# Substitutions in a nanobody directed at the isomerase mll1393

The target is mll1393, an uncharacterized isomerase from Mesorhizobium japonicum. The site addressed by the binder, a 121-residue nanobody (VHH), consists mostly of loops beside a helical segment.

Target sequence: MQTRNYLLYDVFTTERLAGNPLAVVLDCKGLDTIAMQAIAREFNLSETVFVLPPDNPKHKNRIRIFTPDYEMPFAGHPTVGSAIALAELAGESGAGIFVLEENIGPVRCAVSRHDGAAFAEFDLAKLPEPLQLEADPQAIGAALGLAPHEIGFENHRVAFWSAGVPYVTIPVANLEAAGRIRLDNQAWSELAPRKSEWAFASPYVYCRETVNHESAFHVRMIVPGTPSYEDPATGSAAAAFAGAIMHFDAPTDGISQLWIEQGLEMGRPSRIRLELTVQGGKLASARIGGHAVKVADGKLFI

Starting nanobody sequence: ELQLVESGGGLVQAGGSLTVSCAASGFTFSRYAMGWSRQAPGKERELVAGISSGGSTYYADTVKGRFTISRDNAKNTLYLQMNSLKPEDTAMYYCARGDYGRWDYPYFDYWGQGTQVTVSG

Backbone model:
Amino acid sequence: MQTRNYLLYDVFTTERLAGNPLAVVLDCKGLDTIAMQAIAREFNLSETVFVLPPDNPKHKNRIRIFTPDYEMPFAGHPTVGSAIALAELAGESGAGIFVLEENIGPVRCAVSRHDGAAFAEFDLAKLPEPLQLEADPQAIGAALGLAPHEIGFENHRVAFWSAGVPYVTIPVANLEAAGRIRLDNQAWSELAPRKSEWAFASPYVYCRETVNHESAFHVRMIVPGTPSYEDPATGSAAAAFAGAIMHFDAPTDGISQLWIEQGLEMGRPSRIRLELTVQGGKLASARIGGHAVKVADGKLFI
Amino acid sequence: ELQLVESGGGLVQAGGSLTVSCAASGFTFSRYAMGWSRQAPGKERELVAGISSGGSTYYADTVKGRFTISRDNAKNTLYLQMNSLKPEDTAMYYCARGDYGRWDYPYFDYWGQGTQVTVSG
């Protein structure tokens, strides 16, 4: 009999049944890629993490991150959720720092308690870079079901940014506009820049108006598809979005911490913390962080 | 009206060759990754080959070295040249369009009606 223990966490939340769910499968040495992909499909969550021994003995673990359909080189909520889950599994209740090995490279994670709940953050391996956007911004708004005057606020404009995974960052006027978006998949496919040879980039919609007064921005991220999928909380997109914030808001030198709310419209309220370290008017480093809470555990009979 | 229409299927002897093609309409062909999937009776549909908008190709291990995918963007046509055919290649072959959701792996979520390829011997 072959079994693997798993943990189920809700990430970017202090409350169960909110945030972005994550399955963490333990002791995955001996599972091949086909088996991991099949298990991720079985869970059918945004991502499933497979925990492996590290290649470097000074590191905490290696992790592999799968969607139901393919493997990711890196993803934000799996990193935050795995860091918290592995620290809690080891009985580590205080502040700690360790490295998770991911396909994109080693990721340094800090785990602590914040407001009485488990919190983790990691340094971005890559800072956001601007990418060439060839699509008409008004046509992009139309693909979302919005009028041209609803695209943009202040000096913010549609842009294309990547800190590993590229996103089309789309400012919209207010919460009412954000709440009305409806992705026209065909129109989007005809307009969108590519994130790879095989895929179009996803829209990341944001506005300055927020539901929670502590949030700096309200965001939505929709993965195009048939059917499309709205992600509750997207760490890689928040990382790309740091580029738009630096470009349009130009924060002053020093350390800024921003809470980004996501997932409210789809019914899984989430909060991502983005930390920006600005030196000489440039982004010197950034961190993505958030809370996570254990929801369940169990055994896979495989 | 998005359409993918396959043709060129038929009966062929083992070891033989066959080309299937797909006429595409209702979308800007050159913007999309395209591909071929196949389904044998009683089996799941499987990815056979893909070609990106920029011409990069992907092949399933079972067909590498035997099958060649190509596209003619001026004619909105996708091709699959199949050589050294085996009875195991017997299947309904579907033209597919890749729209969404993949980083570096072809994924297709719209298919034509298919063309039958039968390999005897």

All structures and binding effects described here are predicted by computation, not measured in a laboratory. Numbering is sequential along each chain and follows no antibody convention.

In the starting model, CDR1 residues Thr28, Arg31 and Tyr32 gather around target Glu190, while Ser52 and Ser56 of CDR2 hydrogen-bond to target Glu197. Binder Ala33, Ser52, Tyr58 and Pro106 surround target Trp198, and Tyr100 of CDR3 lies against target Asn185, Pro224 and Gly225. Each candidate carries substitutions in the nanobody and is compared with its parent, the best design up to that point.

## S52Y + D109L

The model output for S52Y + D109L is greatly impaired binding to the target. In the parent, binder Ser52 hydrogen-bonds to target Glu197 and fits against target Trp198, whereas Asp109 in CDR3 only grazes target Thr226. The candidate cannot be placed reliably on the target, so its contacts are unknown. Crowding by the larger tyrosine is plausible, but replacing a charged aspartate with leucine may also matter. The parent is retained.

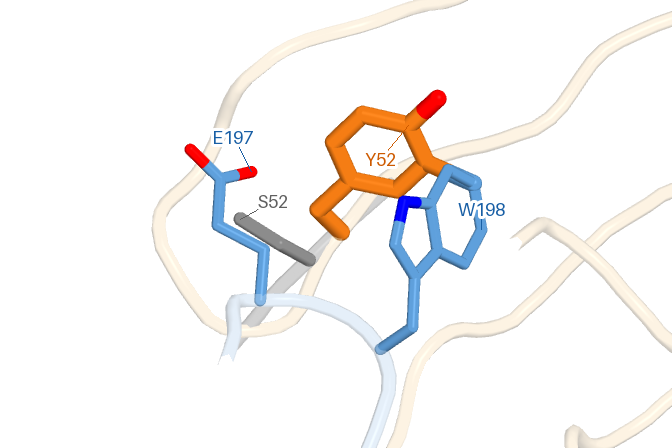
S52Y beside target Glu197 and Trp198, with the old side chain in gray, the new one in orange and target residues in blue. Dashes in these pictures mark polar contacts in a single prediction; some don't hold up in repeat predictions, and the text doesn't count them.

## W103Y + Y107S

Swapped into the parent, W103Y + Y107S probably impairs predicted binding. Trp103 in CDR3 rests against target Val165, Pro166, Lys195 and Ser196, and its backbone hydrogen-bonds to that serine. Tyr103 merely skims target Asp69, Trp198 and Ala199. Binder Ser107 loses the tyrosine's faint contact with target Asp69, although binder Tyr105 gains a hydrogen bond there and binder Arg102 meets target Val223. The effects of the two substitutions cannot be separated, and the candidate is set aside.

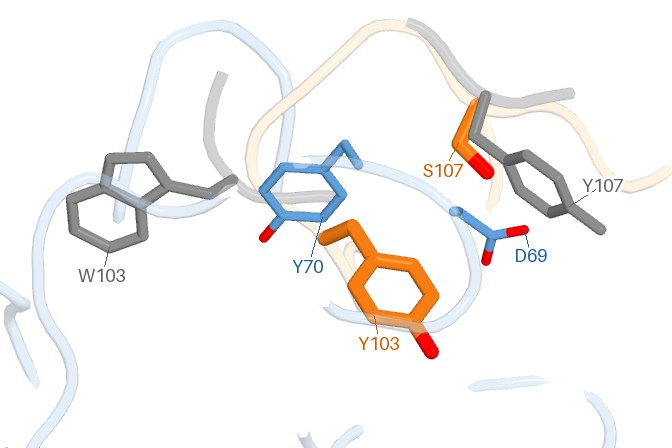
W103Y + Y107S near target Asp69 and Tyr70, with the old binder laid onto the new pose.

## G98D + W103Y

Predicted affinity for the target improves after G98D + W103Y. In CDR3, Gly98 has no persistent contact, whereas Asp98 lightly touches target Arg194 and Trp198. Binder Tyr103 gives up the tryptophan's contacts and settles against target Asp69, as does binder Tyr105, while binder Tyr32 leaves target Phe200.

Because W103Y also occurs in the preceding candidate, the difference may lie in placing a carboxylate near the target arginine, in keeping binder Tyr107, or in both. This candidate becomes the parent.

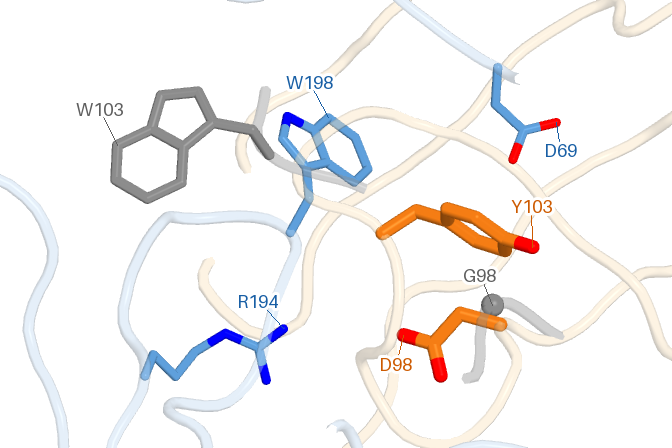
G98D + W103Y with target Asp69, Arg194 and Trp198, the old binder superimposed on the new pose.

## Y58W + Y107K

When Y58W + Y107K is introduced into the parent, modelled binding is essentially unchanged. Binder Lys107 forms a salt bridge with target Asp69, where the tyrosine makes no lasting contact. In CDR2, Trp58 engages target Trp198 less closely than Tyr58 does, while Ser52 and Ser53 gain hydrogen bonds to target Glu197. Binder Arg31 also approaches the like charge of target Arg194. Gains and losses may cancel, and the parent stays.

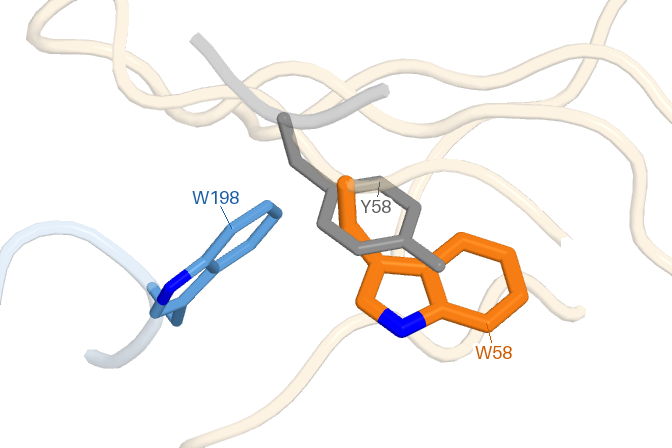
Y58W beside target Trp198.

## G50A + Y107K

Consider G50A + Y107K, which is predicted to improve binding. The methyl group of Ala50 in CDR2 presses against target Trp198, which glycine scarcely reaches. Binder Lys107 again pairs with the oppositely charged target Asp69 and now also lies closely against it. Elsewhere, binder Asp104 gains contact with target Lys195, and binder Tyr58 withdraws from target Trp198.

Charge pairing and added nonpolar contact are both plausible contributors, but neither is tested alone. Both substitutions are carried forward.

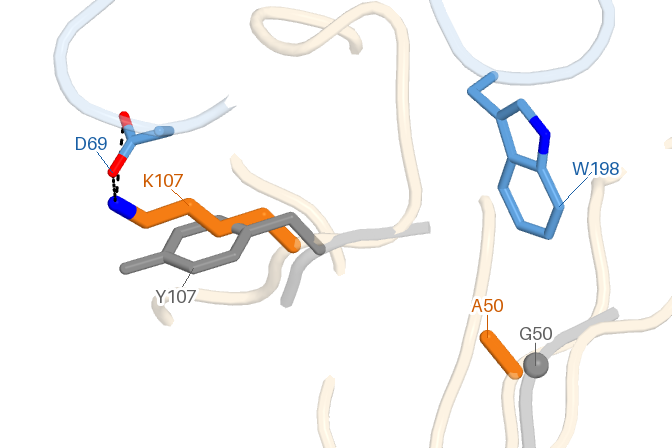
G50A + Y107K with target Asp69 and Trp198.

## T28K + A50S

For T28K + A50S, the model indicates slightly impaired binding. Thr28 in CDR1 hydrogen-bonds to target Glu190, whereas Lys28 lies against that glutamate without forming a salt bridge. Binder Ser50 preserves the alanine's contact with target Trp198. The small penalty could reflect the lost hydrogen bond or a polar hydroxyl placed beside an aromatic ring. Neither substitution is kept.

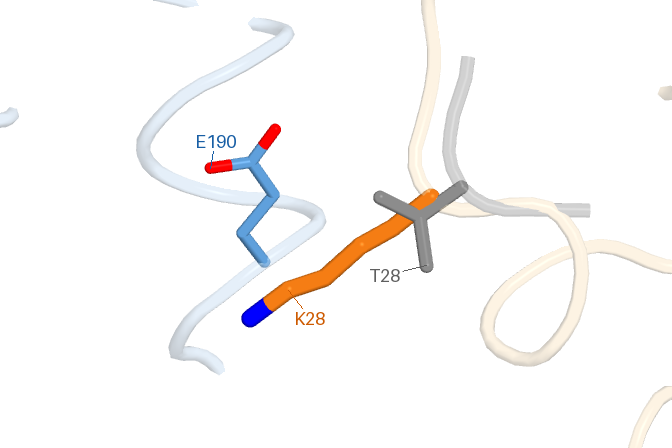
T28K beside target Glu190.

## F27Y + D99N

Swapped into the parent, F27Y + D99N does not appreciably alter computed binding. Position 27 in CDR1 has no stable target contact with either ring. In CDR3, Asn99 keeps the aspartate's hydrogen bonds to the backbone and side chain of target Thr226 and its contact with target Gly225, though it fits less closely against the threonine. A similarly sized amide thus appears able to replace the carboxylate. The parent is unchanged.

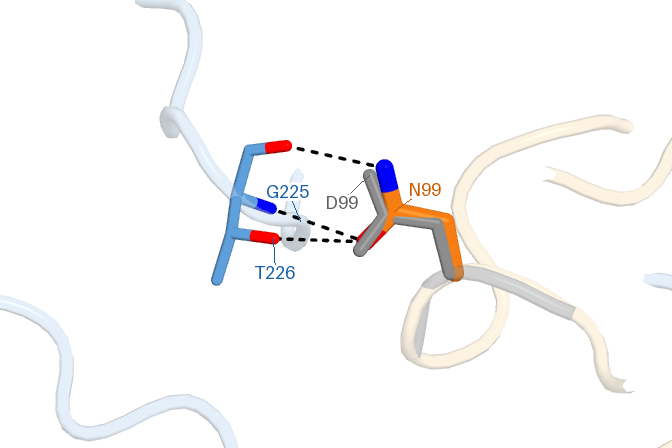
D99N with target Gly225 and Thr226.

## Y32N

Expected affinity after Y32N is about the same. Tyr32 in CDR1 touches and hydrogen-bonds to target Ser189, whereas the shorter asparagine makes no consistent contact. Binder Arg31 and Tyr105 also lose hydrogen bonds to target Arg194 and Asp69, respectively, while binder Thr28 sits more closely against target Glu190. The contacts do not explain this tolerance, but the tyrosine seems dispensable here. The candidate is not adopted.

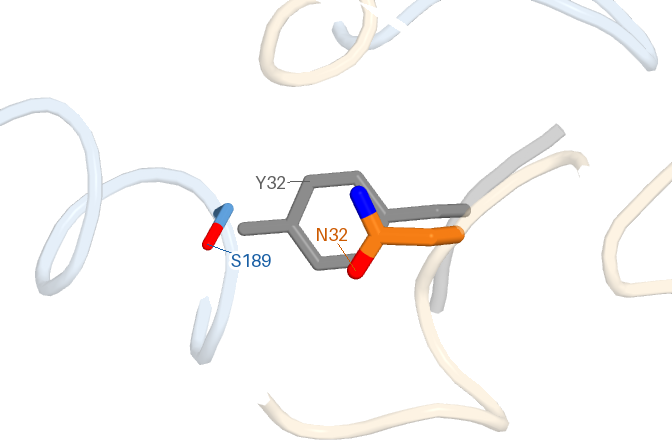
Y32N beside target Ser189.

## A50G + D99S

When A50G + D99S is introduced, predicted binding is weakened. Without the methyl group, binder position 50 only brushes target Trp198. Binder Ser99 still hydrogen-bonds to the backbone of target Thr226, but loses the aspartate's bond to that side chain and its close fit against target Gly225 and Thr226. Serine may be too short to engage this loop fully, although a contribution from A50G cannot be excluded. The parent is retained.

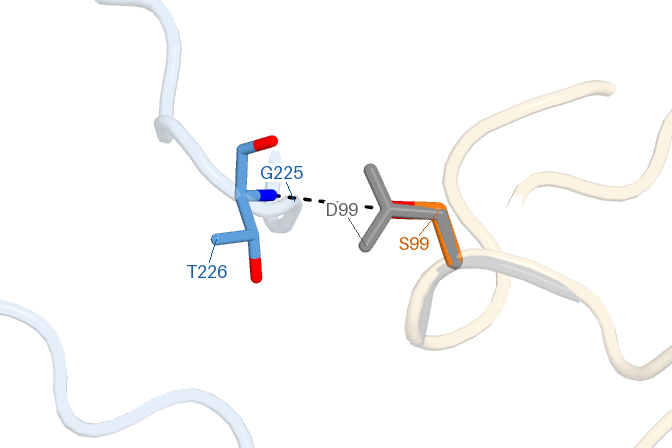
D99S with target Gly225 and Thr226.

## D99N + K107R

Consider D99N + K107R, which slightly improves modelled binding. Binder Asn99 again preserves hydrogen bonding to target Thr226, and binder Arg107 maintains the salt bridge to target Asp69 without the lysine's close packing. Target Gly225 gains contact with binder Tyr100 and loses it with binder Arg102.

The guanidinium group may offer a convenient geometry for pairing with a carboxylate, but the contacts do not clearly account for the gain. This candidate becomes the parent.

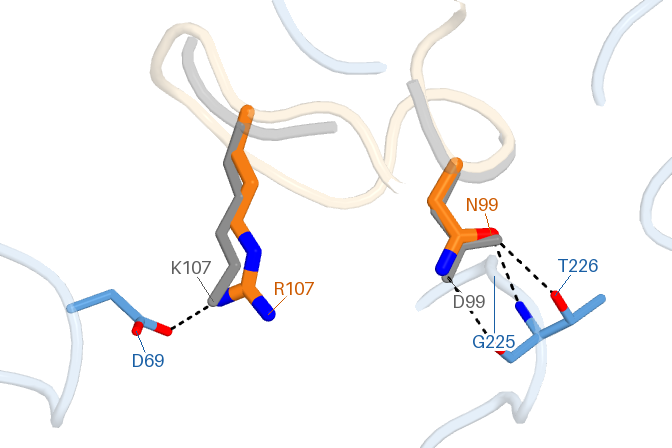
D99N + K107R with target Asp69, Gly225 and Thr226.

## D104T

The model output for D104T is slightly impaired binding. Asp104 in CDR3 lies against target Lys195 and Ala199 and hydrogen-bonds to target Ser196. Of these contacts, threonine keeps only the one with the lysine. As the sole substitution, it accounts for the penalty, probably through loss of the hydrogen bond and of a negative charge near that lysine. Binder Asp104 stays.

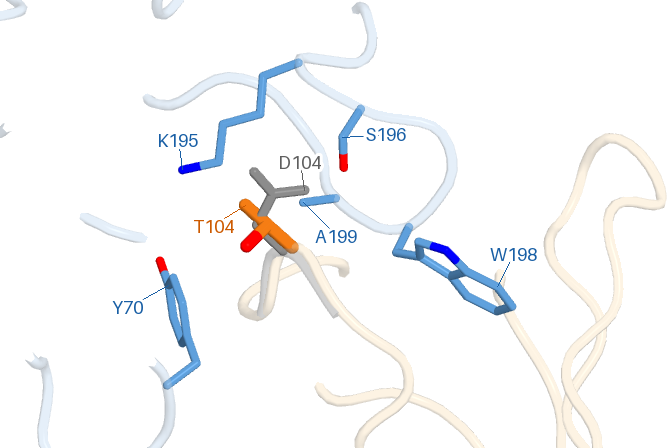
D104T among target Tyr70, Lys195, Ser196, Trp198 and Ala199.

## S30N + A50G

Placed in the parent, S30N + A50G makes little difference to predicted binding. Neither serine nor asparagine at CDR1 position 30 holds a target contact, and binder Gly50 again loosens the contact with target Trp198. The alanine methyl therefore seems to contribute little in this background, which suggests, without proving, that D99S is the more costly part of A50G + D99S. The parent is kept.

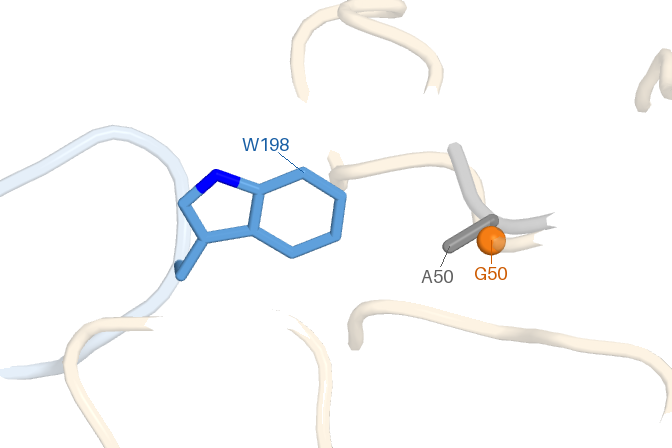
A50G beside target Trp198.

## F27Y + A50G + R107K

Computed affinity after F27Y + A50G + R107K is essentially unchanged. Binder Tyr27, like the phenylalanine, does not engage the target, and binder Gly50 has only marginal contact with target Trp198. Binder Lys107 takes over the arginine's salt bridge to target Asp69, suggesting that positive charge matters more than which residue supplies it. None of these substitutions is carried forward.

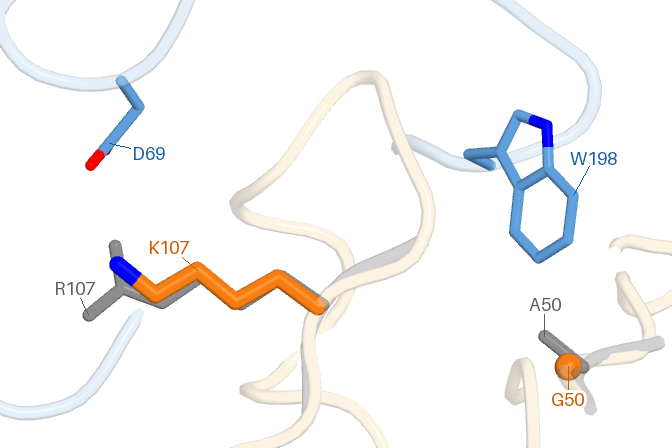
A50G + R107K with target Asp69 and Trp198.

## I51L + Y110H

When I51L + Y110H is introduced, binding is predicted to stay about the same. Isoleucine and leucine at CDR2 position 51 both make only glancing contact with target Trp198. In CDR3, His110 loses the tyrosine's hydrogen bond to target Thr226, while the backbone of binder Ser56 gains one to target Glu197. The lost bond may be minor or compensated, and the parent remains.

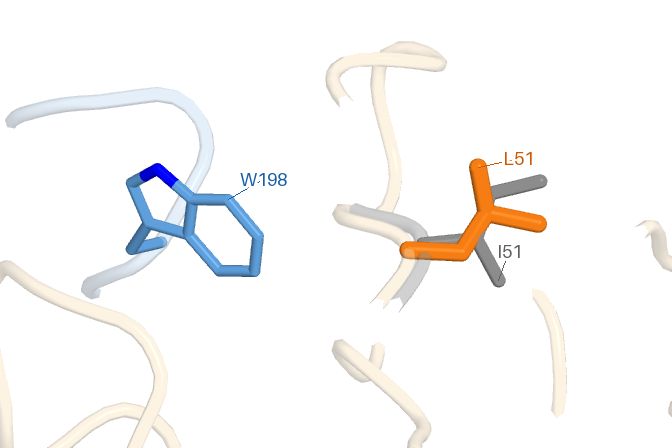
I51L beside target Trp198.

## G50A + G98D + D99N + W103Y + Y107R

The best design overall is the candidate produced by D99N + K107R. It carries these five substitutions relative to the starting nanobody, its predicted binding is far better, and its interface is modelled with confidence.

Final nanobody sequence: ELQLVESGGGLVQAGGSLTVSCAASGFTFSRYAMGWSRQAPGKERELVAAISSGGSTYYADTVKGRFTISRDNAKNTLYLQMNSLKPEDTAMYYCARDNYGRYDYPRFDYWGQGTQVTVSG

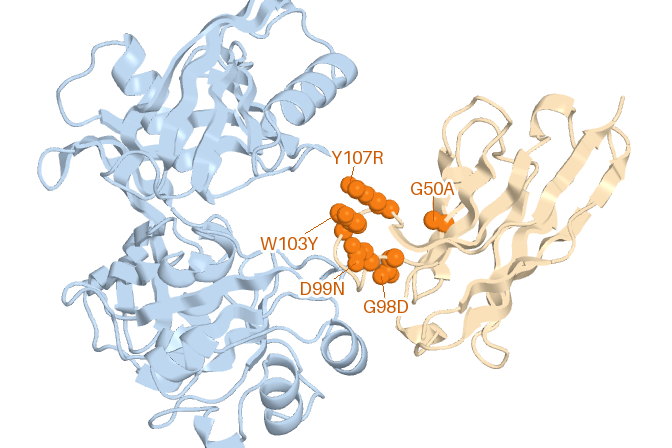
The whole final complex, with the target in pale blue, the binder in pale orange and side chains that differ from the start as orange spheres.

## What the target wants from a binder

The predictions favor a CDR3 that complements the polar groups of the target loops. This means arginine or lysine at binder position 107 for target Asp69, asparagine or aspartate at 99 for target Gly225 and Thr226, and aspartate at 104 for target Lys195 and Ser196. Binder Asp98 and Tyr103 are favored as a pair. Binder Tyr100 against target Asn185 and Gln186, the binder Gly101 backbone bonded to target Phe200, and binder Tyr105 against target Asp69 and Tyr70 also support the modelled interface, though none is varied.

Around target Trp198, the favored design presents compact side chains at binder Ala33, Ala50, Ser52 and Pro106, with glycine tolerated at 50 in the final background. The hydroxyls of binder Thr28 and Ser56 serve target Glu190 and Glu197, and binder Arg31 bonds to the target backbone at Ser189 and Ala192. Binder positions 27, 30, 32, 51 and 110 appear to accept the substitutions tried.

The predictions argue most strongly against S52Y + D109L, plainly against A50G + D99S, tentatively against W103Y + Y107S, and mildly against T28K + A50S and D104T. Each of these replaces a residue that hydrogen-bonds to the target, so the predictions favor caution in adding bulk beside target Trp198 or removing the polar contacts of binder positions 28, 99 and 104.